# Fitting a nanobody to an XRE family transcriptional regulator

The surface covered by the binder was a largely helical patch on an XRE family transcriptional regulator from Bacteroidales, where aromatic and aliphatic side chains lay among polar and positively charged ones. The binder was a nanobody with three binding loops, CDR1, CDR2 and CDR3.

Target sequence: MNSEKDYPADTKKLRDYMFNLRYCEYNTTRKLLVEACMVPGYTFNNWLSGTARIPELAKQKINEVTGKQIF

Starting nanobody: QVQLVESGGGPVEAGGSLRLSCAASGRTDNIVFMAWFRQAPGKEREFLSVLNLFHGGTSIADSVKGRFTMSRDPAKITVYLQMNGLKPEDTAVYYCAASTIFGDFDPEDLSSYDDWGQGTQVTVSS

The target's helices supplied R15, M18, F19, N20, Y23, Y26, N27, R30, N45, L48 and S49, and its loops added S3, K5, Y7, L21 and R22. Numbering ran sequentially along each chain, without an antibody scheme. All structures and outcomes here were computed predictions, untested by experiment.

## Round 1

Next to the starting design, the variant with S to T at position 59, F to Y at position 102 and F to I at position 105 was predicted to bind worse. It added a methyl group in CDR2 and altered two aromatic sites in CDR3. Neither design could be placed reliably on the target, so contacts offered no explanation.

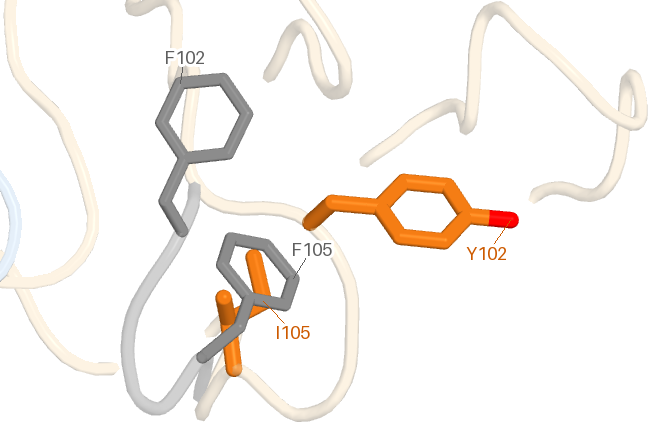
F to Y at position 102 and F to I at position 105, with the old binder laid onto the new pose, old side chains gray, new ones orange, and no target residue (blue in other close-ups) near enough to draw. The close-ups each come from a single predicted structure, whose polar contacts are dashed; a bond that most other predictions lack is treated as absent in the text.

## Round 2

Carrying only S to T at position 59, the binder was expected to attach about as firmly as before, still without a dependable pose. This suggested that the previous loss involved the CDR3 mutations. The starting design remained the running best.

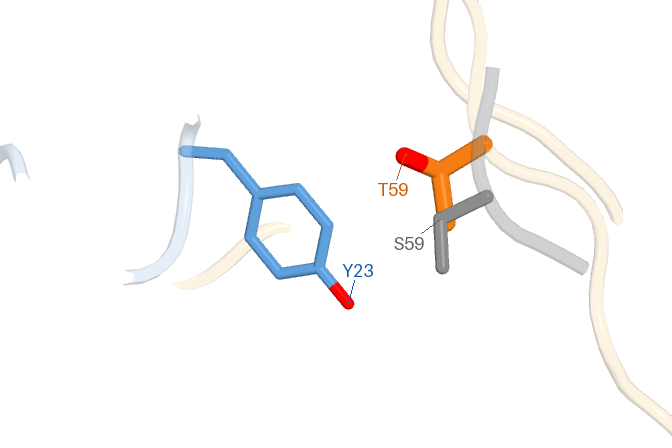
S to T at position 59, with target Y23.

## Round 3

With D to F at position 29, H to I at position 55 and G to K at position 103 engineered in, the binder was a looser predicted partner. Every loop changed and the net charge grew more positive, but with no settled pose the cause stayed unknown.

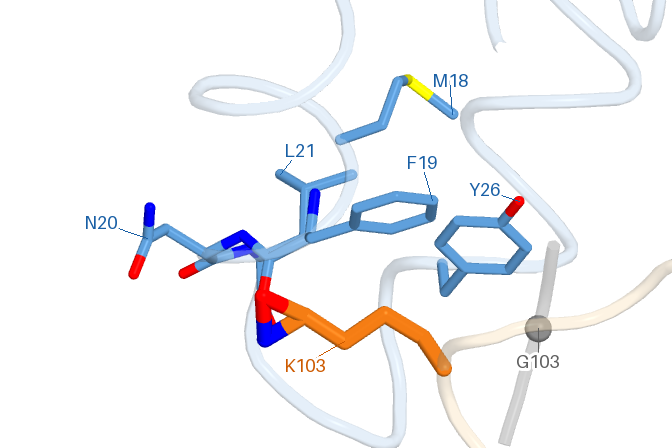
G to K at position 103, with target M18, F19 and Y26 and the old binder laid onto the new pose.

## Round 4

Next to the running best, the variant with F to D at position 102, D to E at position 104 and F to V at position 105 was modelled as binding worse. CDR3 lost two rings and gained an acid. Placement remained uncertain, and no single mutation could be blamed.

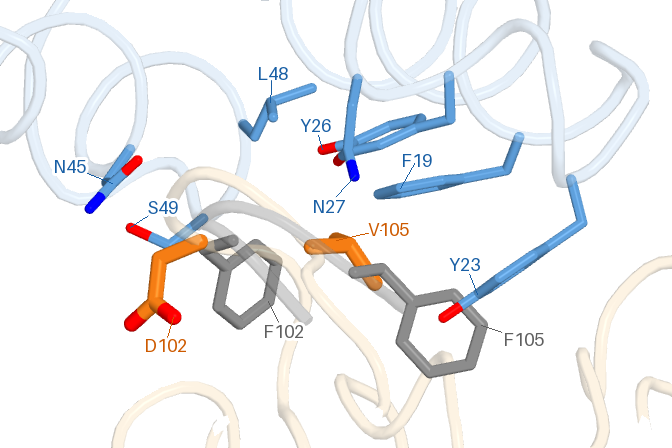
F to D at position 102 and F to V at position 105, with target Y23, Y26 and L48.

## Round 5

Carrying N to Y at position 52, H to Y at position 55 and D to K at position 104, the binder was predicted to attach less firmly. Tyrosines often serve antibody interfaces well, yet two in CDR2, alongside a charge reversal in CDR3, produced no trustworthy pose.

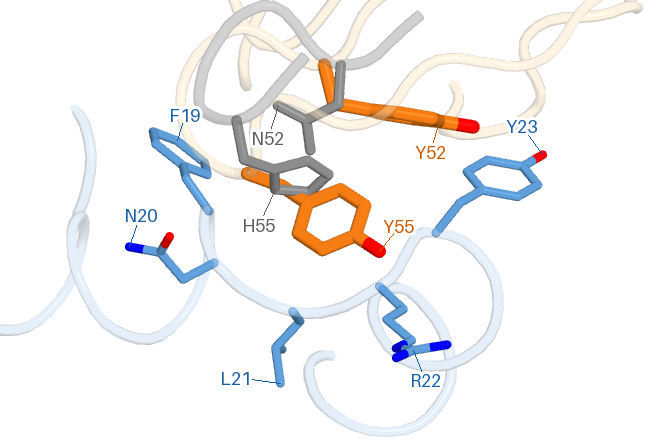
N to Y at position 52 and H to Y at position 55, with target F19, R22 and Y23.

## Round 6

Introducing F to W at position 102 gave the target a looser computed partner. The larger ring may have been awkward to accommodate in CDR3, though there were no reliable contacts to check. The starting design still stood.

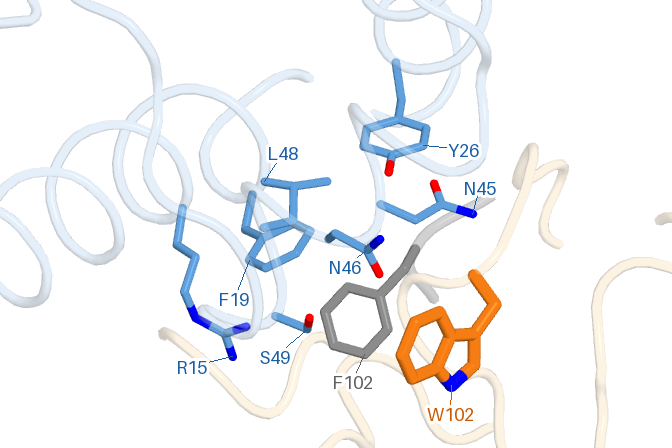
F to W at position 102, with target N45, L48 and S49.

## Round 7

Next to the running best, the variant with F to I at position 33, N to Q at position 52 and F to Y at position 54 was predicted to bind better. All three mutations were carried forward.

A definite pose emerged. In CDR2, Q52 hydrogen-bonded to the backbone of target F19, and Y54 lay against target F19 and N20. In CDR1, I33 only grazed target Y23. Glutamine's longer reach may have helped, as may the reduced bulk at position 33, but the contributions could not be separated.

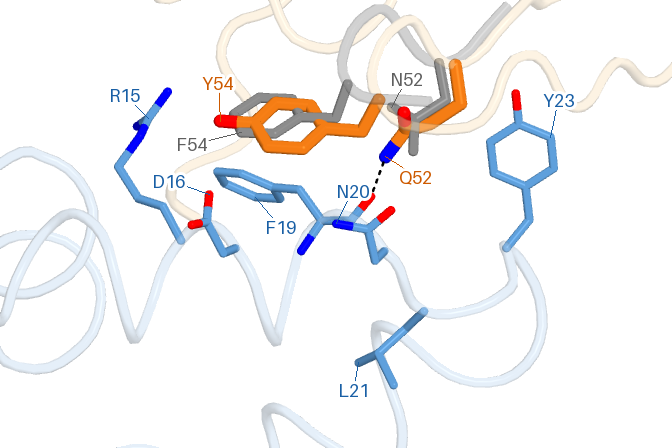
N to Q at position 52 and F to Y at position 54, with target F19, N20 and Y23.

## Round 8

Carrying Y to W at position 54, I to T at position 101 and F to D at position 102, the binder was expected to attach far less firmly. Previously, binder Y54 had covered target F19 and N20, binder I101 had nestled against target F19 and Y26, and binder F102 had rested on target N45, L48 and S49. The variant had no clear placement, plausibly because two hydrophobic CDR3 side chains became polar, although the tryptophan could also have contributed.

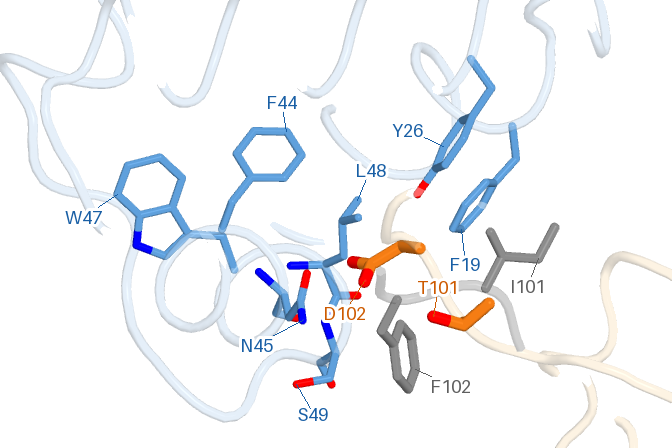
I to T at position 101 and F to D at position 102, laid onto the earlier pose, with target F19, Y26 and L48.

## Round 9

With Q to L at position 52, F to H at position 102 and G to Y at position 103 built in, the binder was a far looser predicted partner, and its pose became uncertain. Leucine could not reproduce glutamine's hydrogen bond to the backbone of target F19, and histidine was more polar than phenylalanine. Binder G103, whose backbone had bonded to target Y26, may also have lacked room for a ring. Any of these could have mattered.

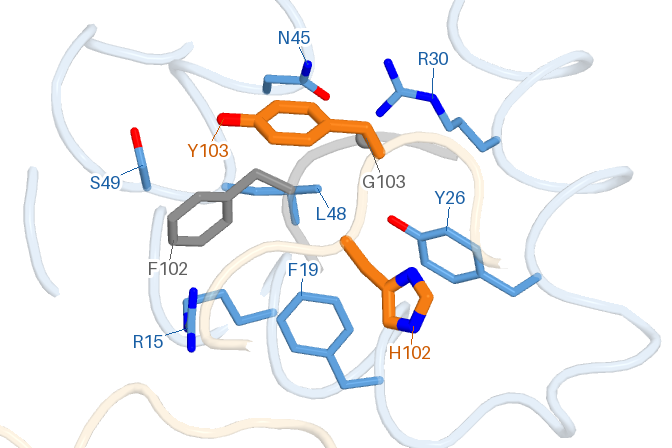
F to H at position 102 and G to Y at position 103, with target Y26, N45 and L48.

## Round 10

Next to the running best, the variant with L to S at position 51 was computed to bind worse. Binder L51 had made no consistent contact with the target, yet the pose became unreliable without it. The leucine perhaps supported CDR2 from within the nanobody.

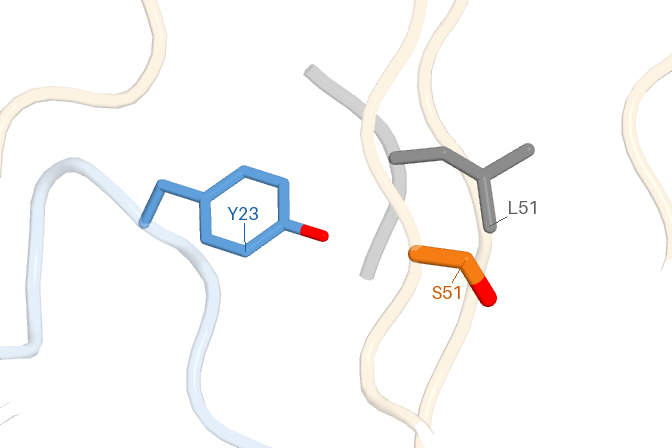
L to S at position 51, with target Y23.

## Round 11

Carrying F to V at position 102, the binder was predicted to attach with about equal firmness. Valine still met target N45 and S49 but no longer L48, and the backbone of binder I101 lost its hydrogen bond to target Y26. A smaller hydrophobic group apparently sufficed, but F102 stayed in the running best.

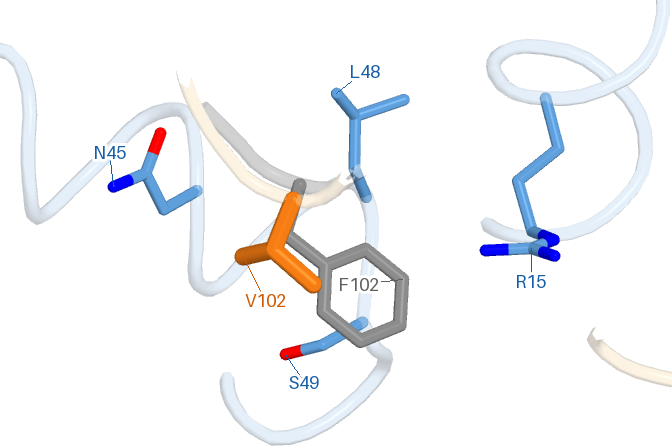
F to V at position 102, with target N45, L48 and S49.

## Round 12

Engineering in F to Y at position 102 left the binder an essentially unchanged partner in the prediction. Tyrosine preserved the packing against target N45, L48 and S49, and its backbone gained a hydrogen bond to target R30. That bond brought no evident benefit, and the mutation was not kept.

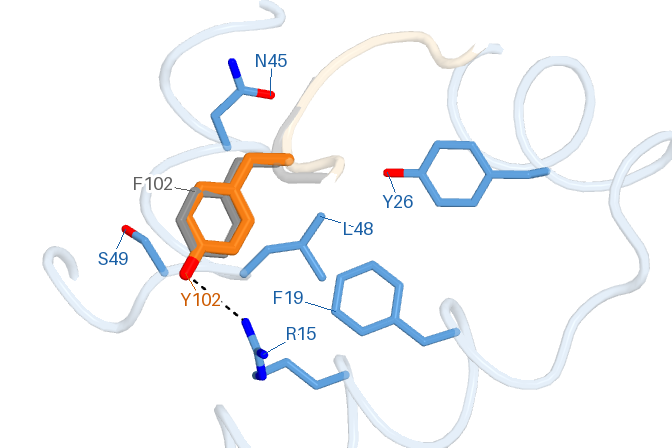
F to Y at position 102, with target N45, L48 and S49.

## Round 13

Next to the running best, the variant with V to N at position 32 was predicted to bind worse. This CDR1 valine had leaned against target F19, whereas the asparagine variant could not be placed with confidence. A small amide, costly to strip of water, probably suited that nonpolar ring poorly.

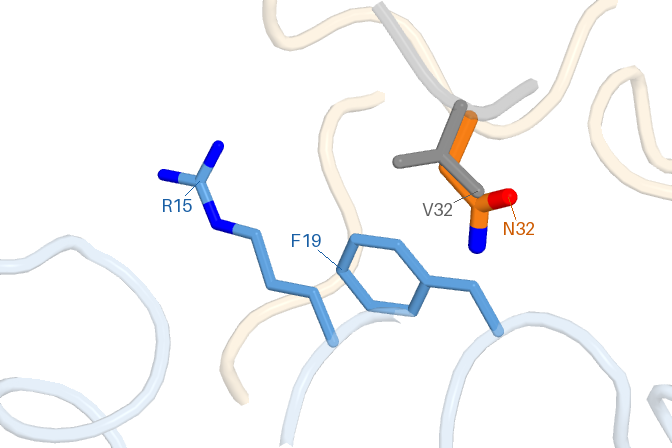
V to N at position 32, with target R15 and F19.

## Round 14

Carrying N to D at position 30, the binder was expected to attach far less firmly, and it lost its defined pose. N30 in CDR1 had only brushed target R15. An acid near an arginine might have seemed attractive, and the contacts did not explain so large a loss.

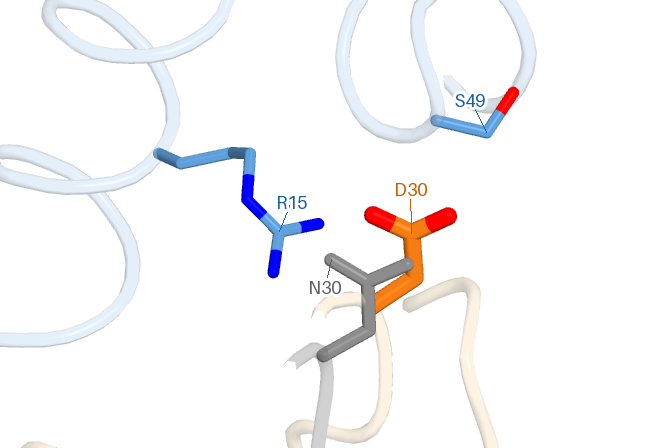
N to D at position 30, with target R15 and S49.

## Round 15

With V to Y at position 32 introduced, the binder was a far tighter predicted partner and became the running best. Where valine had met only target F19, tyrosine packed against F19, Y23 and Y26 and hydrogen-bonded to the target backbone at L21 and Y23. Its ring seemingly filled an aromatic hollow while delivering a hydroxyl to the backbone beyond.

Elsewhere, binder D29 gained a hydrogen bond to target Y7, plus a salt bridge and a bond from its own backbone to target R15. Binder Y54 lost its packing against target N20, and binder H55 and G103 lost their hydrogen bonds to target L21 and Y26, respectively.

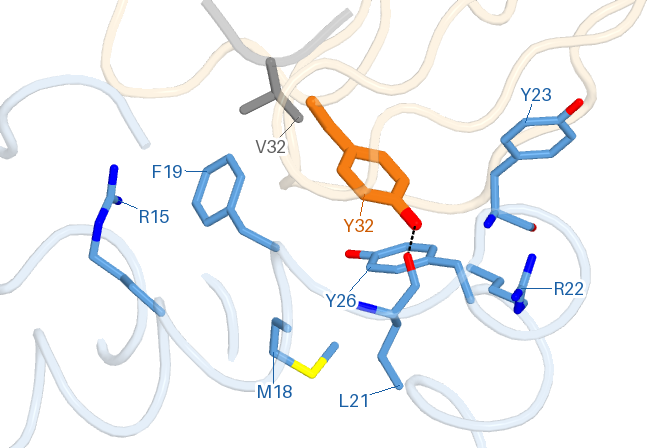
V to Y at position 32, with target F19, L21, Y23 and Y26.

## Round 16

Next to the running best, the variant with F to V at position 105 was modelled as binding far better, and it was carried forward. This CDR3 residue shifted its packing from target Y23 to Y26 while its backbone stayed bonded to target N27. The compact valine may have let the loop sit more comfortably beside the two rings. The gain came even though binder R27 now approached target K5, another positive charge.

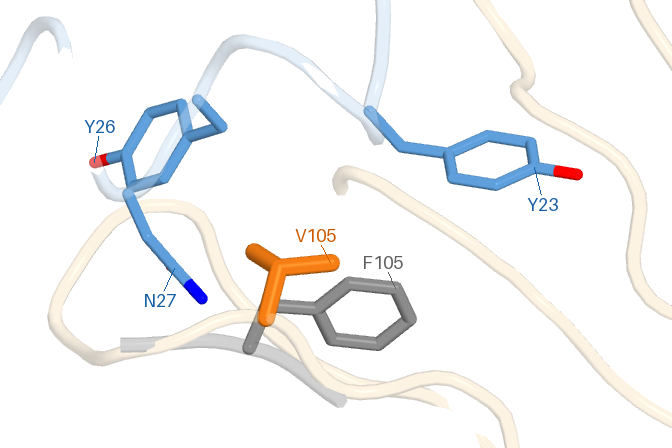
F to V at position 105, with target Y23, Y26 and N27.

## Round 17

Carrying F to R at position 102, the binder was predicted to attach far less firmly. Phenylalanine had covered target N45, L48 and S49, with its backbone bonded to N45, whereas arginine left no dependable pose. Burying a charge beside target L48 was probably costly.

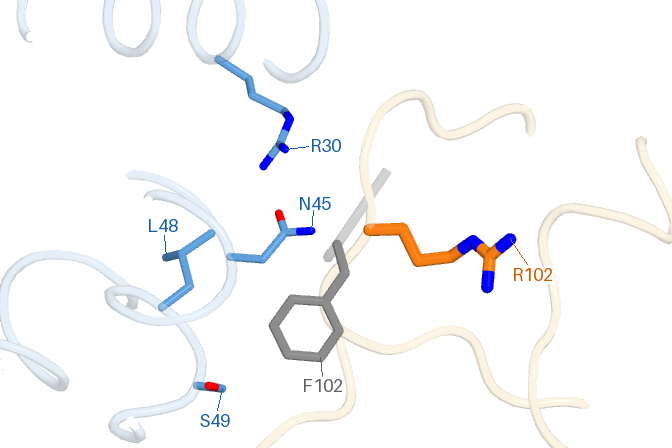
F to R at position 102, with target R30, N45, L48 and S49.

## Round 18

Introducing F to D at position 102 gave the target a far looser computed partner. Again the pose became uncertain, and with it the packing against target N45, L48 and S49. Since both charges fared badly, while valine and tyrosine had been tolerated earlier, this site appeared to prefer an uncharged side chain with nonpolar surface.

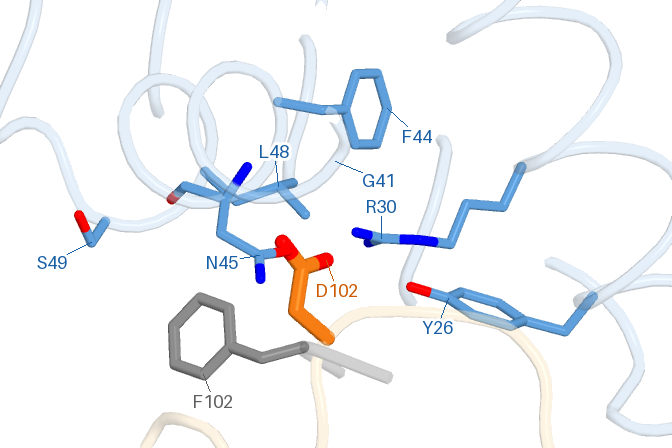
F to D at position 102, laid onto the earlier pose, with target N45, L48 and S49.

## Round 19

Next to the running best, the variant with R to K at position 27 was predicted to bind about equally well. The CDR1 arginine had sat near target K5, while lysine made no lasting target contact. The repulsion was presumably minor, and R27 was retained.

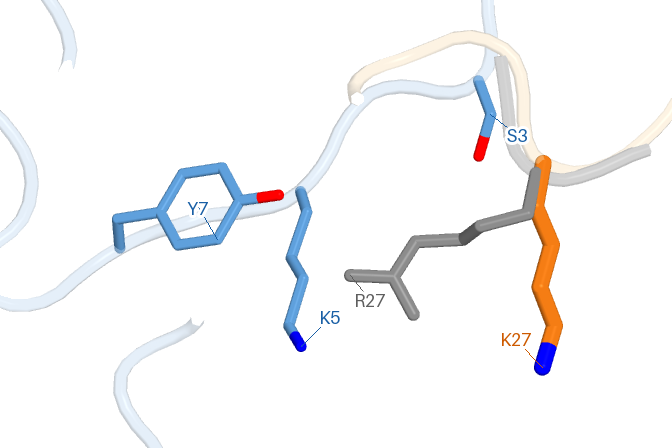
R to K at position 27, with target S3, K5 and Y7.

## The final design

The overall best was the design from round 16, with a confidently modelled interface and far better predicted binding than the start. It carried V to Y at position 32, F to I at position 33, N to Q at position 52, F to Y at position 54 and F to V at position 105.

Final nanobody: QVQLVESGGGPVEAGGSLRLSCAASGRTDNIYIMAWFRQAPGKEREFLSVLQLYHGGTSIADSVKGRFTMSRDPAKITVYLQMNGLKPEDTAVYYCAASTIFGDVDPEDLSSYDDWGQGTQVTVSS

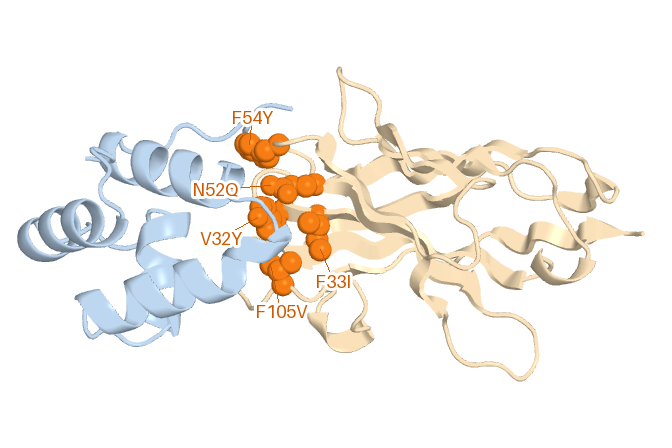
The whole final complex, with the target pale blue, the binder pale orange and side chains that differ from the start as orange spheres.

## What this target wanted

The predictions favored a binder that surrounded target F19, Y23 and Y26. The clearest gains came from tyrosine at binder position 32, combining ring packing with hydrogen bonds to the target backbone, and from compact valine at position 105. That valine had also appeared in round 4, so a losing combination did not condemn each of its members.

Binder I101 added hydrophobic packing against target M18, F19, Y26 and L48. In CDR2, the amide of Q52 bonded to the target backbone at L21 and Y23, and the ring of Y54 covered target F19. None of these three positions was tested alone. At position 102, the predictions favored an uncharged packing residue such as phenylalanine, tyrosine or valine, although tryptophan had hurt the starting design. In CDR1, polar D29 and N30 supplied hydrogen bonds to target Y7 and R15.

The binder changes to avoid, on these predictions, were either charge at position 102, aspartate at position 30, and small polar replacements such as asparagine at position 32 or serine at position 51.